# A nanobody against a SnoaL-like domain

The target was a SnoaL-like domain-containing protein from the CS clade, possibly a single domain of a longer chain. The binding site lay mainly across its β-strands, where charged side chains mix with hydrophobic ones. All structures and effects on binding described here came from computation, not experiment.

Target sequence: MTESLRVLGVGADRYAEVAAAAPALRPLRRGDVGGLLRRLEGDYRKAYFVTGVLDDSIYDPDCYFADPTIAFSGVALWKRNLALLTPFLEAPRVALRGMRRLGRDEEGAEVVRAEWRLTTGLKLPWRPLVDIEGATEYTLNQESNRIVRHVEFWAVSGTEAVLQIFRPGPRRED

Starting nanobody, numbered sequentially rather than by an antibody scheme: QVQLVESGGGLVQVGGSLRLSCVVSGSIFSNNSIGWYRQAPGKRREMVADITDRGIIFYAGSVKGRFTISRDNAKKTSYLQMNNVKPEDTGVYYCRLDEDEMYWGQGTQVTVSS

Backbone model:
């Protein structure tokens, strides 16, 4: 057997062990928006909207997700779509610029806005760099204490963002 | 205490231009995002353009390349320059300031005629 098989086995074990050891988060109390936002900030440190590593308990199962390229509903579908991207990520980082509670909309739902910058390399032969300034608007249901809408805005168009994938990344030595 | 007043709406011919203004009072303004939204009859209010306190700009795909948002922090004013307008640009245009809550103006009507 090659060293590759042994390394892969060790890596998988360590990943599973870390995931299994992570403490389960307690359900938030009804109306605890501050607690919800603290958990959301934690997800930002994991680049949640590109890695899919997020706290499911703060989302409505039928949450609406949208960005300039696609829109759909369902946390399970969203995480499955992100999982297709995850093997290609290289050093994903999200810099959370700020998060602001904006009060209630016309329907009485609280709105939160976050502003951020996403940078990540992709594991493709030309090593493209994705670099997007963006904002996310969250709509909350206070009775369930869950996010029901998650809408991203990008400072580049969906087409411009896709074009970043096909552009060669900067050479390190250059 | 925060108030937003839109102006500059009116009738404009297809392919024409119009400049909207939103004057903000009761806010520092320079620390906040300011955006433009529109509502056509029977439709929901949609984002048209937004500019952050750091100057990052977002556009709806339907207006990119035709509309330009800007801000003047000294005058506490945001502008929306609408060029090459189309019939689908008809609607009530609102500005929104994101401070301690969402603040909206009362809206200004834009009507595009052929």
């Amino acid at each position: 057997m090659t060293e590759s098989l042994r390394v892969l086995g060790v890596g998988a074990d360590r990943y599973a062990e870390v995931a299994a050891a992570a403490p389960a988060l307690r359900p938030l109390r009804r109306g605890d928006v501050g607690g919800l936002l603290r958990r959301l900030e934690g997800d930002y440190r994991k680049a949640y909207f590109v890695t899919g590593v997020l706290d499911d308990s703060i989302y409505d199962p039928d949450c609406y997700f949208a960005d300039p390229t696609i829109a759909f509903s369902g946390v399970a579908l969203w995480k499955r779509n992100l999982a297709l991207l995850t093997p290609f990520l290289e050093a994903p980082r999200v810099a959370l610029r700020g998060m602001r509670r904006l009060g209630r909309d016309e329907e009485g739902a609280e709105v939160v806005r976050a502003e951020w910058r996403l940078t990540t390399g992709l594991k493709l032969p030309w090593r493209p760099l994705v670099d997007i300034e963006g904002a996310t608007e969250y709509t909350l249901n206070q009775e369930s204490n869950r996010i029901v809408r998650h809408v991203e805005f990008w400072a580049v168009s969906g087409t411009e963002a896709v074009l970043q994938i096909f552009r060669p990344g900067p050479r390190r030595e250059d | 205490q925060v108030q937003l007043v839109e102006s500059g709406g009116g009738l404009v011919q297809v392919g024409g231009s119009l400049r909207l203004s939103c004057v903000v009072s009761g806010s520092i303004f320079s620390n906040n995002s300011i955006g433009w939204y529109r509502q056509a009859p029977g439709k929901r209010r949609e984002m048209v353009a937004d500019i952050t306190d750091r100057g990052i700009i977002f556009y709806a795909g339907s207006v990119k390349g035709r509309f330009t948002i800007s801000r003047d922090n000294a005058k506490k004013t945001s502008y929306l320059q609408m060029n090459n307008v189309k019939p689908e640009d008809t609607g009530v245009y609102y500005c929104r300031l994101d401070e301690d809550e969402m603040y909206w103006g009362q809206g200004t009507q834009v009507t595009v005629s052929s």

In the starting model, binder D50 and D98 formed salt bridges with target R113, and binder R96 formed one with target E137. Binder F58 lay across target G134, A135 and F153 to A155, while binder M102 rested against target L102. The starting design served as the first lead.

## The CDR2 and CDR3 contacts

With I57K+D98Q, the modelled interface deteriorated. Binder Q98 stayed against target L102 but exchanged the salt bridge to target R113 for a hydrogen bond and side-chain contact. Binder K57, like the isoleucine, only grazed target A155. The salt bridge from binder K64 to target E160 also disappeared, and neither replacement could be blamed alone.

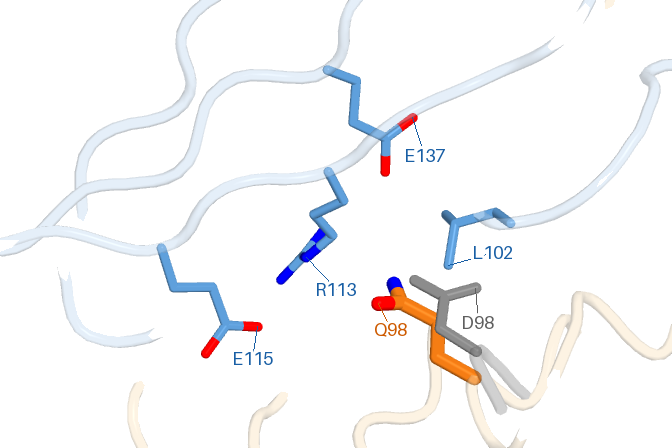
D98Q near target L102, R113, E115 and E137, with the old side chain gray, the new one orange and target residues blue. The close-ups each come from a single predicted structure, whose polar contacts are dashed; the text follows the consensus of the predictions, so the two can differ.

F58I+R96D made the modelled interface deteriorate sharply, leaving no reliable binding pose. The mutant lacked both the broad aromatic ring of binder F58 and the salt bridge from binder R96 to target E137. An aspartate facing that glutamate would probably be repelled.

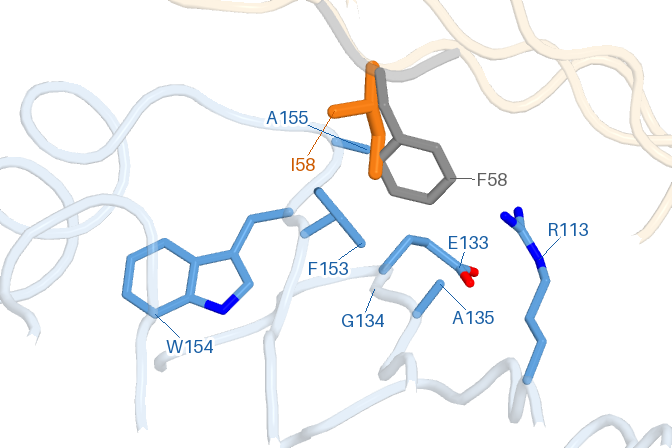
F58I laid onto the earlier design's pose, near target G134, A135, F153 and W154.

The modelled interface also deteriorated with D50W+R54E. Binder W50 leaned against target R113 but could not pair with its charge, and binder D98 lost its salt bridge to the same arginine. Binder R54 had touched target R97 despite their shared charge. Glutamate looked like a better electrostatic match, yet it made no lasting contact.

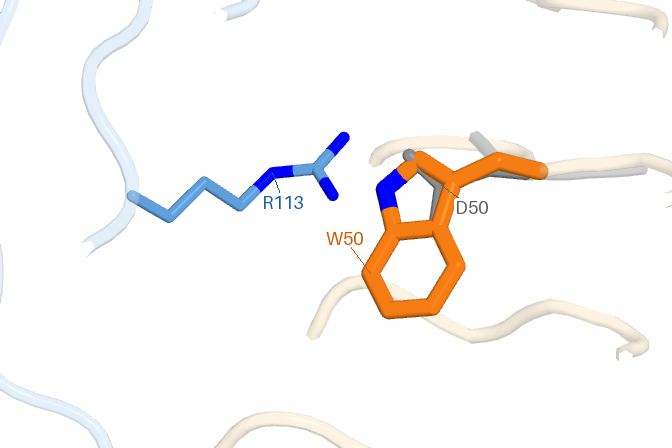
D50W beside target R113.

R54Y+D98W brought a large deterioration of the modelled interface, and the nanobody could not be placed with confidence. Tryptophan may have been too bulky for the space beside target L102 and R113 where binder D98 had sat, but this mutant could not separate its effect from the tyrosine's.

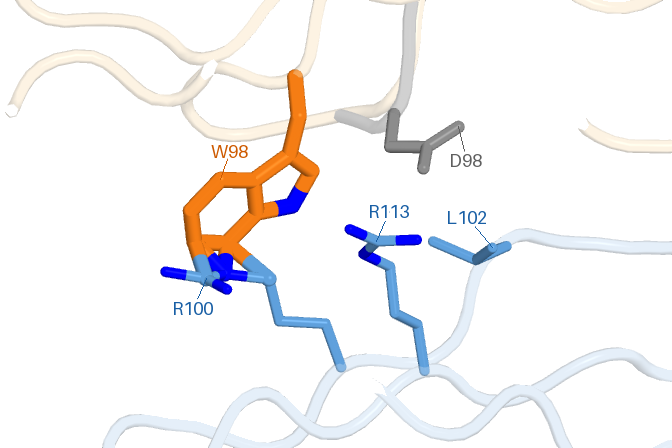
D98W among target R100, L102 and R113.

Under F58L+R96S, the modelled interface deteriorated greatly and the pose shifted. Binder L58 still reached target G134, W154 and A155 but lost A135 and F153, as might be expected of a smaller side chain. Binder S96, short and neutral, gave up the salt bridge to target E137. A new one between binder D98 and target R100 did not compensate.

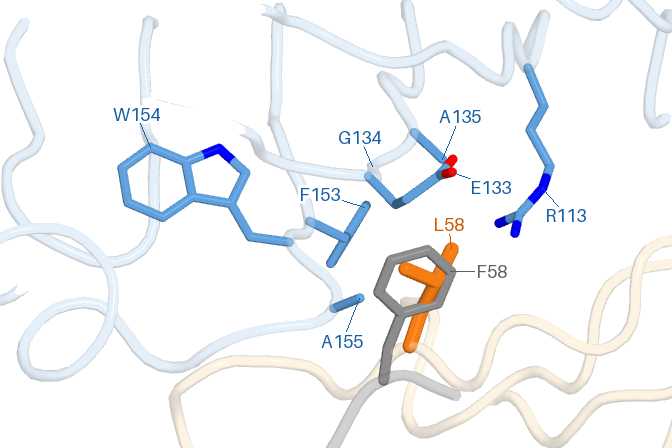
F58L against target G134, A135, F153, W154 and A155.

## CDR1 and the charged strands

N32H+D50E led the modelled interface to deteriorate. Binder H32 remained as marginal to target R100 as the asparagine had been. Binder E50 kept the salt bridge to target R113, but its longer side chain brought negative charge near target E115 and E137, and binder D98 lost its own bridge. Reach, as well as charge, seemed to matter at position 50.

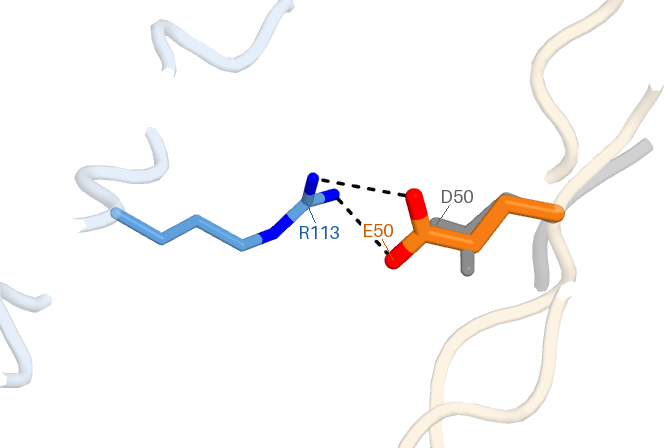
D50E beside target R113.

With N31R+R54Y, the modelled interface improved, and this mutant became the current lead. Binder Y54 kept the contact with target R97 without opposing its charge, and also lay against target E115 and hydrogen-bonded to it. Binder R31 only brushed target R100, losing the backbone hydrogen bond of N31. The contacts thus pointed to the tyrosine as the likelier source of the gain, and to D98W as the problem in its earlier pairing.

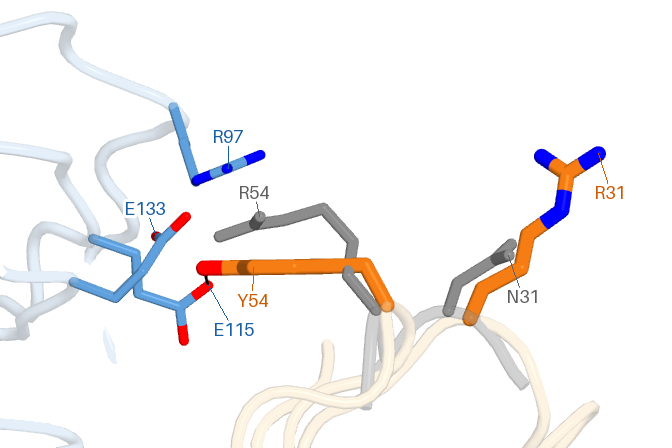
R54Y and N31R, shown with target R97, E115 and E133.

The modelled interface deteriorated severely with D50K+R96F, for which no dependable pose emerged. The lead's salt bridges from these positions to target R113 and E137 were no longer possible. Lysine would set a positive charge against the arginine, and phenylalanine offered the glutamate no counter-charge.

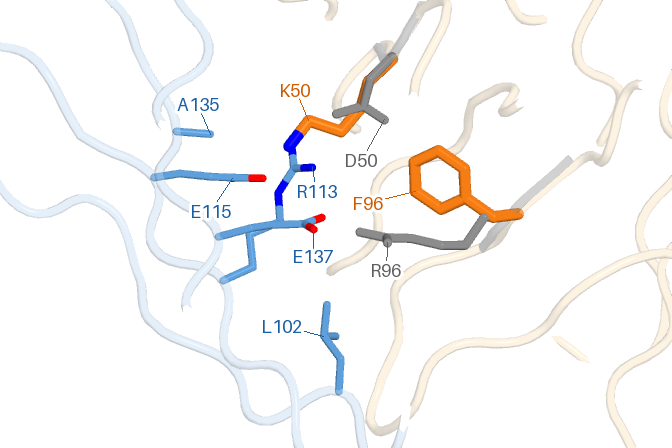
D50K and R96F laid onto the earlier design's pose, near target R113, E115 and E137.

I28T+I34V left the modelled interface essentially unchanged. Neither binder position engaged the target consistently before or after replacement, which probably explained the indifference. The current lead was retained.

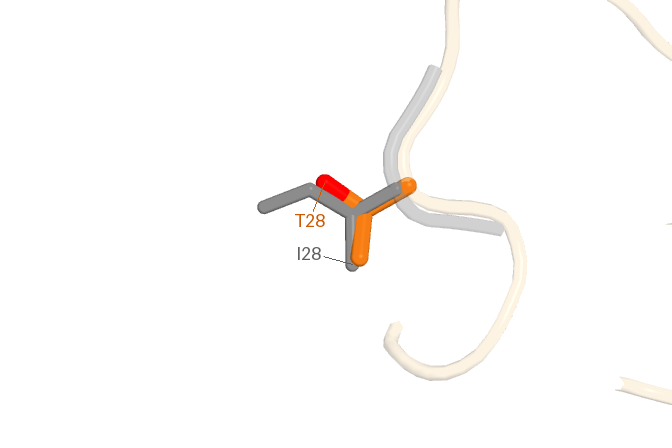
I28T, with no target residue close enough to be drawn.

For I28T+D98L, the modelled interface improved, and both replacements were carried forward. Binder T28 again stayed clear of the target, so the leucine was the probable cause. Binder D98 had bridged to target R113 but, in the lead, also sat near the negative charge of target E137. Binder L98 removed that conflict and nestled against target L102 and R113, whose long side chain offers some hydrophobic surface. This apparently outweighed losing the salt bridge and the hydrogen bond from binder S33 to target E115.

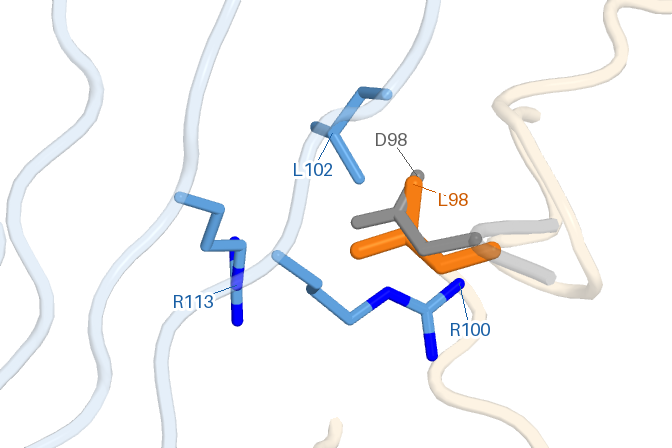
D98L among target R100, L102 and R113.

## The rim and the aromatic contacts

I57A+E99D caused the modelled interface to deteriorate markedly, with no trustworthy pose. Binder I57 and E99 had only skimmed target A155 and R100, respectively, so the contacts did not explain an effect this large.

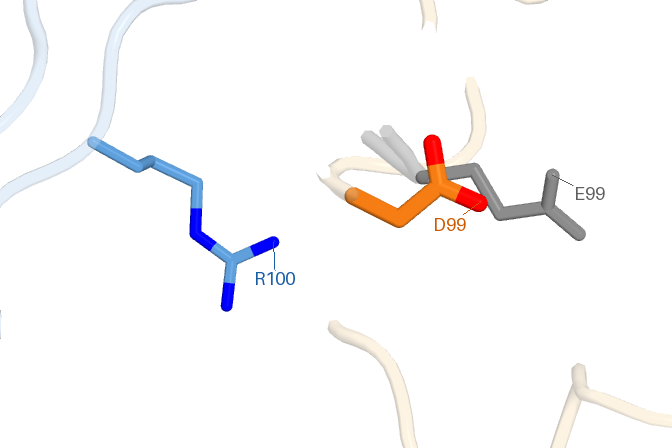
E99D near target R100.

With Y54T+F58H, the modelled interface deteriorated steeply, and the binding geometry became uncertain. Threonine was probably too short to span target R97 and E115 as binder Y54 had. Histidine kept a ring at binder position 58, but a smaller, more polar one, plausibly ill suited to the patch around target F153.

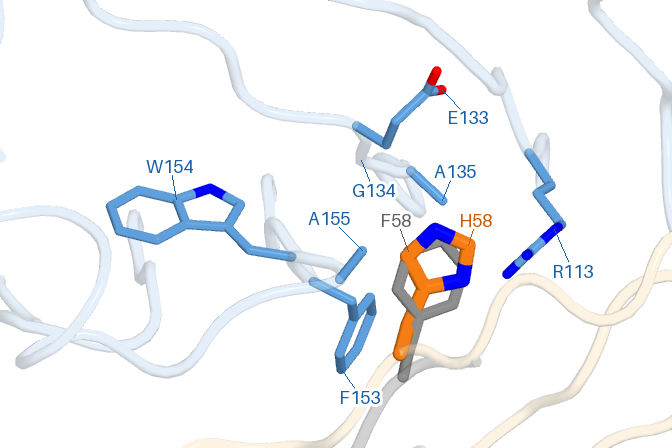
F58H near target G134, A135, F153 and W154.

A large deterioration of the modelled interface followed S33K+D100Y, again without a convincing pose. Binder S33 had lightly touched target R113 and E115, and binder D100 had grazed target R101. The larger side chains may have crowded the interface, although such faint contacts gave little evidence.

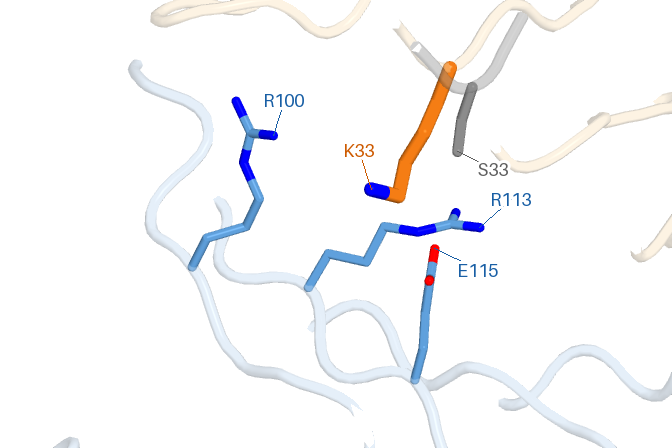
S33K near target R100, R113 and E115.

## Around target R100, L102 and R113

L98G+E99Y made the modelled interface deteriorate substantially. Binder Y99 went well beyond the glutamate's faint contact, lying against target R100 and E115 and hydrogen-bonding to the latter. Binder G98, however, lost target R113 and scarcely reached L102, and binder M102 lost contact with target R104. The tyrosine's gains apparently could not make up for the missing leucine side chain.

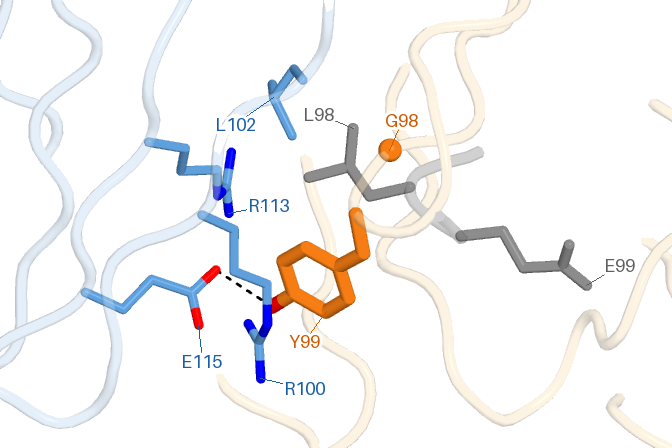
E99Y and L98G, shown with target R100, L102, R113 and E115.

The modelled interface likewise deteriorated heavily with L98I+E99W. Binder W99 spread over target G98, M99, R100 and E115 and made a backbone hydrogen bond to R100. Binder I98 kept target R113 but lost L102. Isoleucine branches closer to the backbone than leucine, so shape may have mattered, though the bulky tryptophan could also have been responsible.

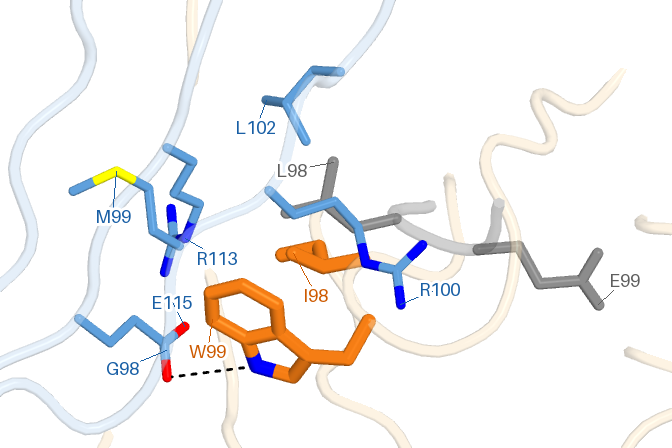
L98I and E99W, shown with target G98, M99, R100, L102, R113 and E115.

With D50N+F58L, the deterioration of the modelled interface was large. Binder N50 reduced the salt bridge with target R113 to a hydrogen bond, and binder L58 again missed target F153. The damage extended further: binder R96 and K64 lost their salt bridges to target E137 and E160, and binder M102 lost its backbone hydrogen bond to target L102.

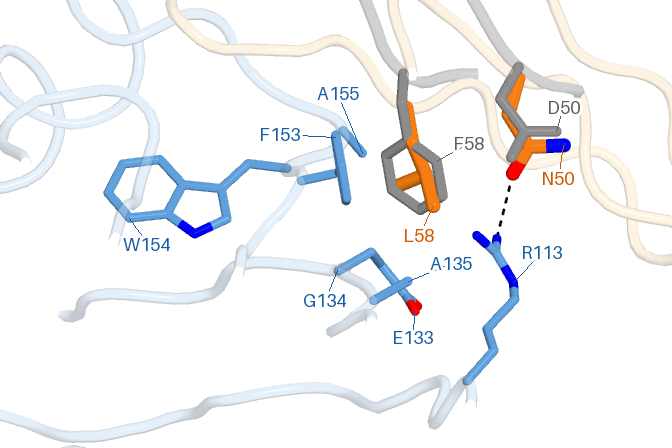
F58L and D50N, shown with target R113, A135, F153 and W154.

D50Y+L98N caused the modelled interface to deteriorate sharply despite several new hydrogen bonds. Binder Y50 touched and bonded to target R113 and E115, while binder N98 left target L102 and R113 for R100. Binder Y54 lost target E115, and binder R96 no longer bridged to target E137. Neutral polar contacts seemed a poor exchange for the charge pairs and the leucine's fit.

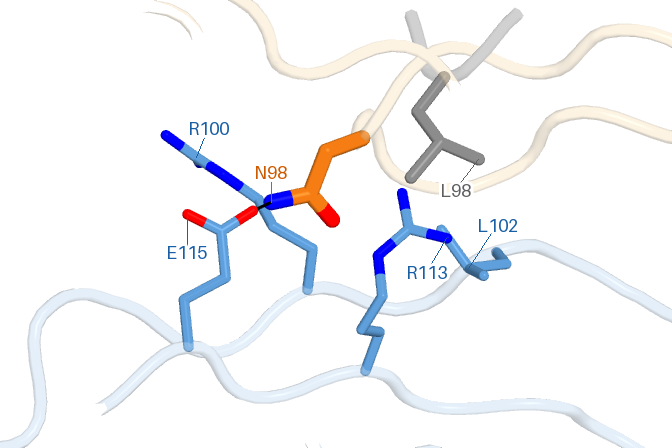
L98N near target R100, L102, R113 and E115.

With Y54K+D100P, the modelled interface deteriorated. Binder K54 found no stable partner, giving up the tyrosine's contacts with target R97 and E115. Binder P100 only grazed target R101 and L102, little different from the aspartate. Losing the ring was the more visible cause, although proline may also have constrained the loop.

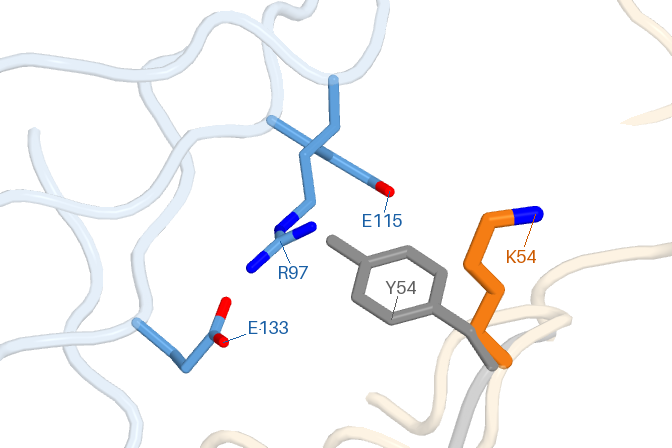
Y54K near target R97, E115 and E133.

## The resulting complex

The best design overall carried I28T+N31R+R54Y+D98L. Its modelled interface was greatly improved over the start, and its pose was predicted with confidence.

Final sequence: QVQLVESGGGLVQVGGSLRLSCVVSGSTFSRNSIGWYRQAPGKRREMVADITDYGIIFYAGSVKGRFTISRDNAKKTSYLQMNNVKPEDTGVYYCRLLEDEMYWGQGTQVTVSS

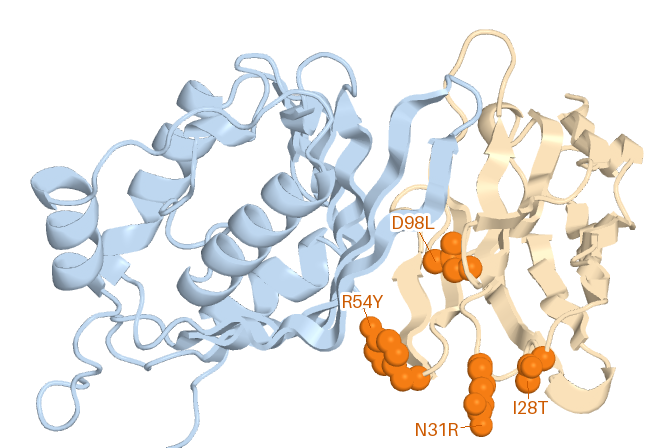
The whole final complex, with the target pale blue, the binder pale orange and side chains that differ from the start as orange spheres.

## What the target wants from a binder

The predictions favored a short acidic side chain at binder position 50, facing target R113, and arginine at 96, facing target E137. Beside these charge pairs they favored leucine at 98, fitted against target L102 and R113. Binder 54 did best as a tyrosine spanning target R97 and E115, and binder 58 as a phenylalanine covering target G134, A135 and F153 to A155. Since replacements always came in pairs, these individual preferences remained inferences.

Other binder residues contributed but were never varied. M102 met target L102 through both backbone and side chain, M47 lay against target F153, and R44 and K64 formed salt bridges with target E107 and E160.

The models argued against lengthening or neutralizing binder D50, removing the charge of R96, shrinking F58, or placing a charged residue at 54. Glycine, tryptophan, isoleucine and polar amides at 98 all appeared in poorer mutants, as did aromatic residues at 99 and 100. Added contacts at the rim did not rescue the predicted interface when these central ones were lost.